Interviewer: What is the target, and where is its binding site?

Designer: It is HypA from Pseudomonadota, a nickel metallochaperone involved in hydrogenase maturation. The site lies mostly on strands, with neighbouring loops and helical residues, and mixes charged and hydrophobic side chains. All structures and binding outcomes here are computed predictions, not assay results.

Interviewer: The target sequence is: MHEQHLMQDVMRQIESVASREQAGEILRVRVWLGALSHFSAASFTEHFRRLAAGSCMQNASLELTKSEDIHHPDAQGVIIESIDVSPPVAGREDTKMTCSRSREC

The starting binder, an antibody Fv, is: VH: QVQLVQSGAEVKKPGASVKVSCKASGYTYTNYEINWVRQAPGQGLEWMGWINMESGTTNYAQKVQGRVTMTADTSTSTAYMDLRSLRSDDTAVYYCARRDLLIGPGSDGGRLVWGQGTTVTVSS VL: DIVMTQTPLSLSVTPGQPASISCKSSQSLVLSSGRTYLYWYLQKPGQPPQLLIYEASNRASGVPDRFSGSGSGTDFTLKISRVEAEDVGIYYCMQDFNNPLTFGQGTKVEIK

Modelled complex:
Amino acid sequence: MHEQHLMQDVMRQIESVASREQAGEILRVRVWLGALSHFSAASFTEHFRRLAAGSCMQNASLELTKSEDIHHPDAQGVIIESIDVSPPVAGREDTKMTCSRSREC
Amino acid sequence: QVQLVQSGAEVKKPGASVKVSCKASGYTYTNYEINWVRQAPGQGLEWMGWINMESGTTNYAQKVQGRVTMTADTSTSTAYMDLRSLRSDDTAVYYCARRDLLIGPGSDGGRLVWGQGTTVTVSS
Amino acid sequence: DIVMTQTPLSLSVTPGQPASISCKSSQSLVLSSGRTYLYWYLQKPGQPPQLLIYEASNRASGVPDRFSGSGSGTDFTLKISRVEAEDVGIYYCMQDFNNPLTFGQGTKVEIK
Repeated sequence: MHEQHLMQDVMRQIESVASREQAGEILRVRVWLGALSHFSAASFTEHFRRLAAGSCMQNASLELTKSEDIHHPDAQGVIIESIDVSPPVAGREDTKMTCSRSREC
Repeated sequence: QVQLVQSGAEVKKPGASVKVSCKASGYTYTNYEINWVRQAPGQGLEWMGWINMESGTTNYAQKVQGRVTMTADTSTSTAYMDLRSLRSDDTAVYYCARRDLLIGPGSDGGRLVWGQGTTVTVSS
Repeated sequence: DIVMTQTPLSLSVTPGQPASISCKSSQSLVLSSGRTYLYWYLQKPGQPPQLLIYEASNRASGVPDRFSGSGSGTDFTLKISRVEAEDVGIYYCMQDFNNPLTFGQGTKVEIK
């Protein structure tokens, strides 16, 4: 299982949600880390912050659940449990804050 | 043994501002949110917003948007809630509540741990 | 916003008798991971809220086993098998499934 691939999939999924919701910012992301994903909370956070830099995810509050269940069907991966977004501010059409659009998760 | 200690009671006049502090201690994980929740006399709990103590990111309740500013001083592990343009219906006990952002080994989930509360009275 | 509805809003209970509090959410609080974002708090007179039950059914450390939580989806119940004098206060359910956090209206539990 390649950590870089998992992170890219996470980022694509967040961008896809942001695009569908026409989000201004990503406020919070909840991620479930499989027991065999090879992520610690610290290592996932480090990778996420590097990839989120300069994007609508840059300041997202990151909530992590680390599973200990090595028999879970998704133990080798990660699951995005939820994404909280801010809506675009009504009445500010010439002020735009958008997340990068993602392609295929 | 996470503890949150809040600043003391305040009496204010309408139109003034109040700034409540919340100092956190007794923890090893530094990625957490401080939520602010108030309770008017005889009323239920009303969420006002949260601040991420690590990033400074904030999210405010719509009812107080524009009147509230939440800040963090990471060097002292202290959160602040500044409420402006006070009205008599802002009279309440103001709580800070810590929500940890790591769930799993050594954590009891995303539960709230509450400060003792700060009574703010707005009267002319 | 997820609306949390508690019933009843007030209970008067003879010591030693059971009590039951219902909490209904306007949408499901369960994610595909199986986690349930429903919490019960007790606010004793003059005190901040204290956690009783997390994730719908788990007792927090130090909470007596006469407290139990159950339910899934949108319908949740807190039960006290035998109410004691120290159980007096206002009980709140809370969801942390979606921003913003929302609370039920509270259920005041009194003796007698």

Numbering runs sequentially along each chain, and the baseline is the best design so far. How does the first candidate fare, with heavy L101R, light L31I and light F97I?

Designer: It is predicted to diminish binding greatly. In the baseline, heavy L101 lies against target E63 and pairs backbones with target L64, light L31 rests on target E81, and the light F97 backbone hydrogen-bonds to target R30. The candidate has no reliable pose, so no single substitution can be blamed.

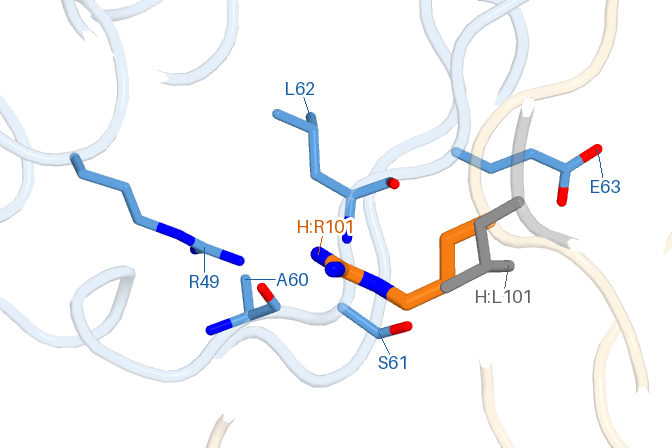
Heavy L101R is overlaid on the baseline pose near target R49, L62 and E63, with the old side chain gray, the new one orange and target residues blue. Dashes in these pictures mark polar contacts in a single prediction; only those that persist from model to model count as bonds in the text.

Interviewer: What about heavy R99H?

Designer: That is predicted to be harmful. The CDR-H3 arginine forms a salt bridge with target E63, despite sitting near the positive target R28 and R30. Histidine only grazes R28 and E63, and heavy W50 and N52 lose packing. A shorter, mostly neutral side chain probably cannot replace that bridge.

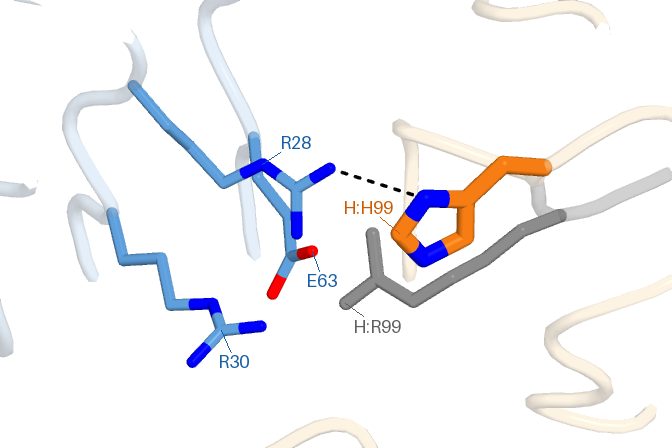
Heavy R99H is shown with target R28, R30 and E63.

Interviewer: And heavy N59R, heavy G104K and light D96E together?

Designer: They are predicted to diminish binding. Heavy position 59 stops packing against target L27. Heavy K104 gains a salt bridge to target E21, where glycine only brushed target K66. Light E96 keeps the backbone hydrogen bond to target R30 but loses the salt bridge. The pose shifts, and heavy W50 and N52 lose contacts, so the new bridge apparently cannot offset the losses.

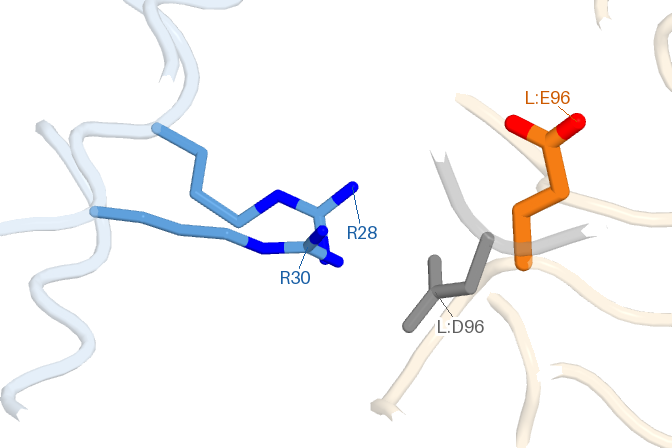
Light D96E appears beside target R28 and R30.

Interviewer: What does light N99Y do?

Designer: It is predicted to be harmless, with no real gain, so it is not kept. The CDR-L3 asparagine hardly reaches target D84, whereas tyrosine lies against target R28 and D84. However, heavy E33 loses its salt bridge to that arginine, and heavy W50 and N52 lose some packing. These changes may cancel out.

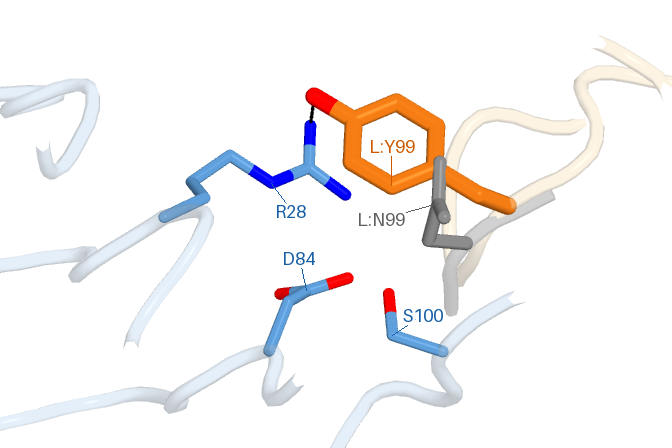
Light N99Y is drawn with target R28, D84 and S100.

Interviewer: How about heavy P105G with light F97W and light N99Q?

Designer: This candidate is predicted to be harmful. Heavy P105 rests against target E68, which glycine scarcely meets. Light W97 preserves the backbone bond to target R30, light Q99 remains peripheral, and heavy N52 loses packing against target S61. Losing proline's surface and rigidity could matter, but that substitution is not isolated.

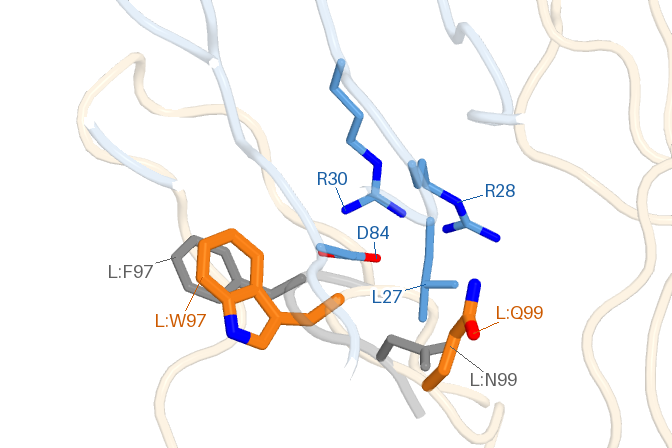
Light N99Q and F97W are shown with target L27, R28, R30 and D84.

Interviewer: What happens with heavy L101V, heavy L102M and light R35W?

Designer: The combination is predicted to diminish binding sharply. The baseline's two leucines cover target A41, E63 and L64, while light R35 hydrogen-bonds to target T65 and forms a salt bridge with target E81. Tryptophan cannot supply that charge, and the heavy substitutions may disturb strand pairing, but without a dependable pose the cause stays open.

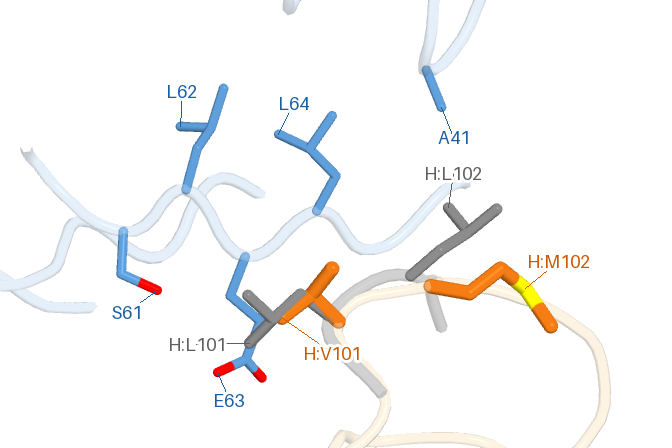
Heavy L101V and L102M are overlaid on the baseline pose near target A41, E63 and L64.

Interviewer: And heavy N52I, light L31G and light S33N?

Designer: They are predicted to be very harmful. In the baseline, heavy N52 hydrogen-bonds to target S61, while light L31 packs against target E81 and light S33 hydrogen-bonds to it. Isoleucine lacks a polar group and glycine lacks a side chain, so both patches may suffer, though no trustworthy pose emerges to show it.

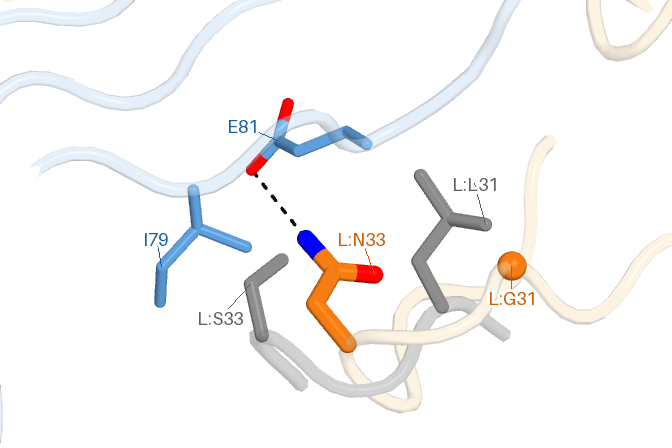
Light S33N and L31G appear with target I79 and E81.

Interviewer: What about heavy R99M, heavy I103D and light R35K?

Designer: These are predicted to diminish binding severely, leaving the pose uncertain. Heavy I103 normally packs against target E63 and T65 and pairs backbones with target L64 and K66. Aspartate would put a negative charge near E63 just as methionine removes that glutamate's salt bridge to heavy R99. Light K35 stays positive but may not reproduce arginine's bonds. Their separate effects are unknown.

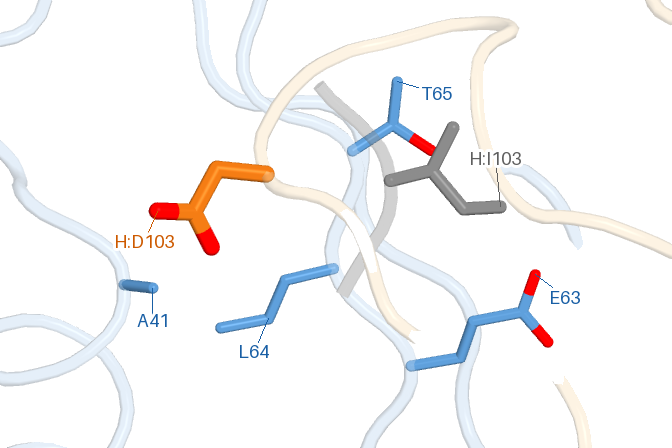
Heavy I103D is overlaid on the baseline pose beside target A41, E63, L64 and T65.

Interviewer: How does heavy S55R fare alone?

Designer: It is predicted to be highly harmful. This CDR-H2 serine only skims target N59, and the arginine candidate has no reliable pose. So faint a contact does not explain the loss, although arginine's bulk or charge may fit poorly here.

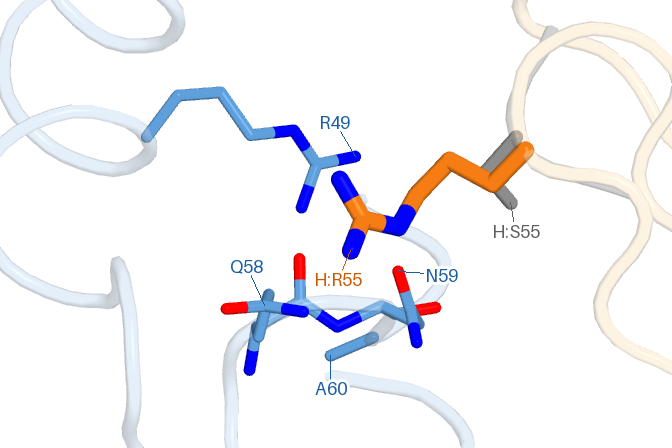
Heavy S55R is overlaid on the baseline pose near target R49, Q58, N59 and A60.

Interviewer: And heavy N59K?

Designer: Lysine there is predicted to diminish binding. Asparagine packs against target L27, whereas lysine hardly meets it, and heavy W50 and N52 lose packing against target S61. Arginine also lost the L27 contact earlier, suggesting that long, positive side chains suit this hydrophobic spot poorly.

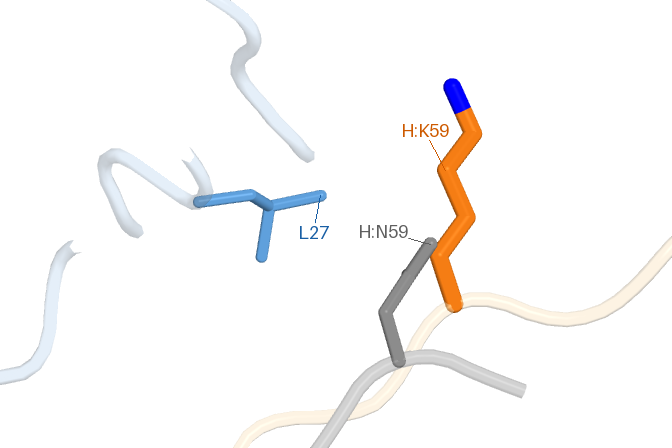
Heavy N59K is shown beside target L27.

Interviewer: What does heavy T57V do?

Designer: It is predicted to boost binding, and it joins the baseline. The CDR-H2 threonine hydrogen-bonds to the backbone of target N59. Valine, similar in shape but with a methyl replacing the hydroxyl, packs against target L27 and N59 instead. Beside that leucine, nonpolar contact seems worth more than the hydrogen bond.

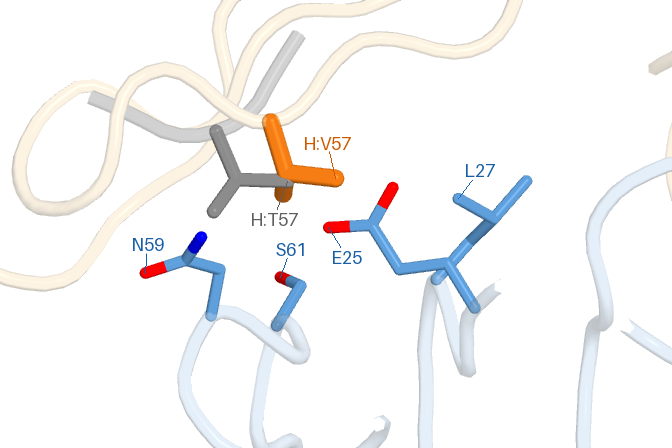
Heavy T57V is drawn with target E25, L27, N59 and S61.

Interviewer: On that baseline, what about heavy M53P?

Designer: It is predicted to be very harmful. Methionine has no consistent target contact, and the proline candidate cannot be placed with confidence, so contacts offer no explanation. Proline restricts the backbone and may distort CDR-H2.

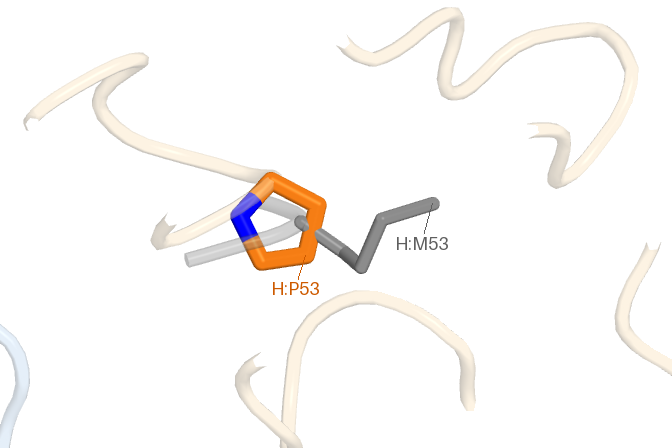
Heavy M53P is overlaid on the baseline pose, with no target residue close enough to draw.

Interviewer: What about light D96E by itself?

Designer: It is predicted to leave binding about unchanged, and the baseline stays. Glutamate retains the backbone bond to target R30 but loses the salt bridge. Light R35 also loses packing against target T65, and light Y37 its hydrogen bond to target E81. The bridge looks dispensable, which points toward the heavy substitutions in the earlier candidate containing light D96E.

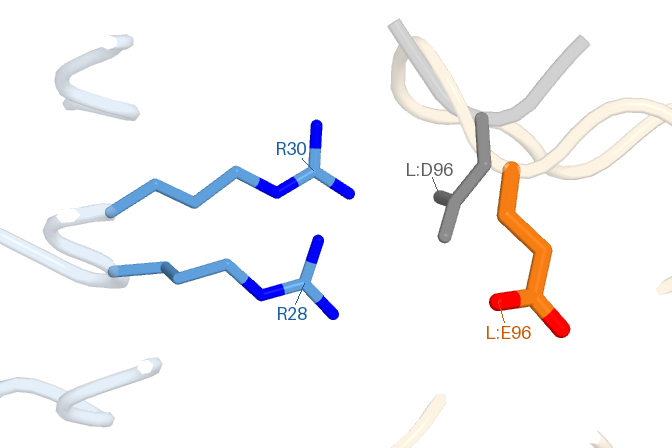
Light D96E is shown with target R28 and R30.

Interviewer: And light S32P?

Designer: This substitution is predicted to be helpful and is carried forward alongside heavy T57V. Serine merely brushes target I79, while proline packs against target E81. Neighbouring light S33 gains a backbone hydrogen bond to that glutamate, though light Y37 loses its own bond there. Proline may hold CDR-L1 in a shape that suits this patch.

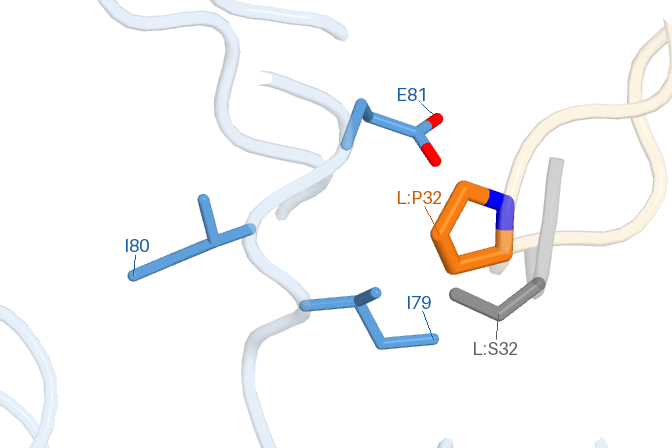
Light S32P appears beside target I79, I80 and E81.

Interviewer: How does heavy D100P fare?

Designer: It is predicted to be harmless but no better, so it is left out. Neither residue makes a lasting target contact. Heavy V57, heavy I103 and light N99 lose contacts with target N59, E63 and D84 respectively, apparently at little net cost.

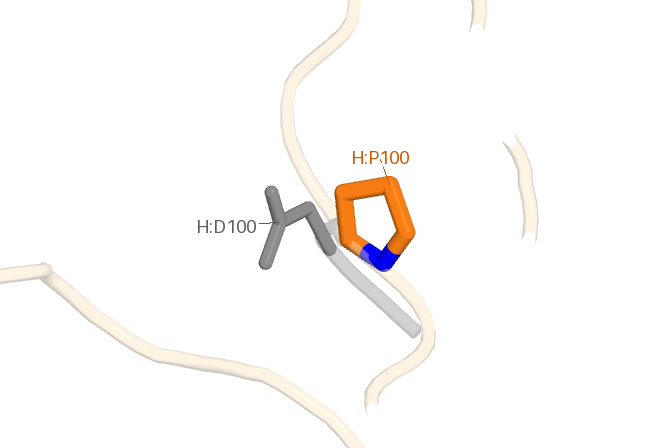
Heavy D100P is shown with no target residue near enough to draw.

Interviewer: What about heavy N52H, heavy S55T and light F97R?

Designer: Together they are predicted to boost binding, and all enter the baseline. Heavy H52 keeps asparagine's packing against target S61 without its hydrogen bond. Heavy T55 packs against target N59 and bonds to its backbone, as serine does by this stage. Light R97 retains the backbone bond to target R30.

Elsewhere, heavy E33 gains packing against target S61, and light N99 against target D84. Heavy I103 loses packing against target E63, and light R35 loses its bonds to target T65 and E81. This mixed exchange does not clearly explain the gain, and no one substitution can take the credit.

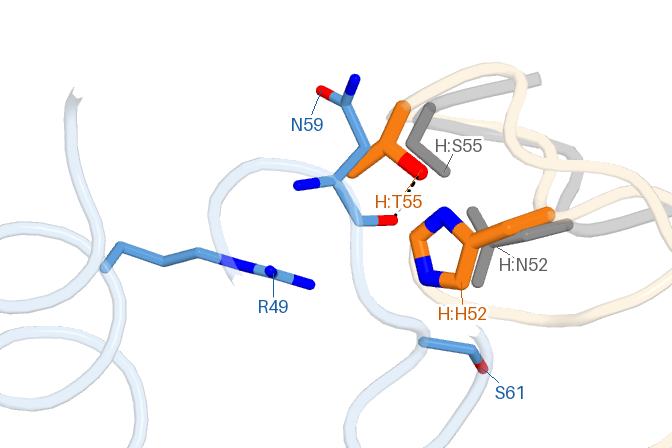
Heavy S55T and N52H are drawn with target R49, N59 and S61.

Interviewer: Which design is best overall?

Designer: The one carrying heavy N52H, S55T and T57V with light S32P and F97R, which is predicted to bind far better than the start. Its sequence is: VH: QVQLVQSGAEVKKPGASVKVSCKASGYTYTNYEINWVRQAPGQGLEWMGWIHMETGVTNYAQKVQGRVTMTADTSTSTAYMDLRSLRSDDTAVYYCARRDLLIGPGSDGGRLVWGQGTTVTVSS VL: DIVMTQTPLSLSVTPGQPASISCKSSQSLVLPSGRTYLYWYLQKPGQPPQLLIYEASNRASGVPDRFSGSGSGTDFTLKISRVEAEDVGIYYCMQDRNNPLTFGQGTKVEIK

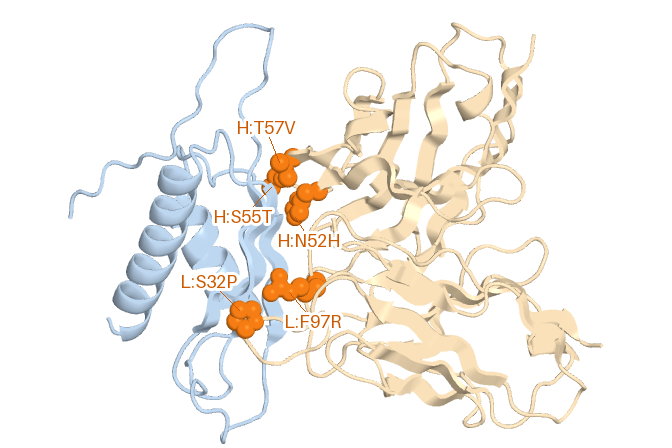
The whole final complex shows the target in pale blue, the binder in pale orange and side chains that differ from the start as orange spheres.

Interviewer: What does this target want from a binder?

Designer: The predictions favor a CDR-H3 that pairs backbones with target L64 and K66, with hydrophobic heavy L101, L102, I103 and P105 packing alongside and heavy R99 reaching target E63. Of these, only the arginine is examined alone.

Around target L27, N59 and S61, they favor close packing from aromatic heavy W50 and H52 and compact heavy T55, V57 and N59, with nonpolar valine preferred to threonine at 57. Heavy E33 supplies a negative partner for target R28. On the light chain, L31 and P32 pack against target E81 while S33 hydrogen-bonds to it. Light positions 96 and 97 hold target R30 through their backbones, which seems to allow some freedom of side chain.

The predictions argue against long, positive side chains at heavy 55 and 59, histidine at heavy 99, and combined changes that disturb the hydrophobic CDR-H3 stretch. Proline depends on its setting: it is predicted to be helpful at light 32, harmless at heavy 100 and very harmful at heavy 53.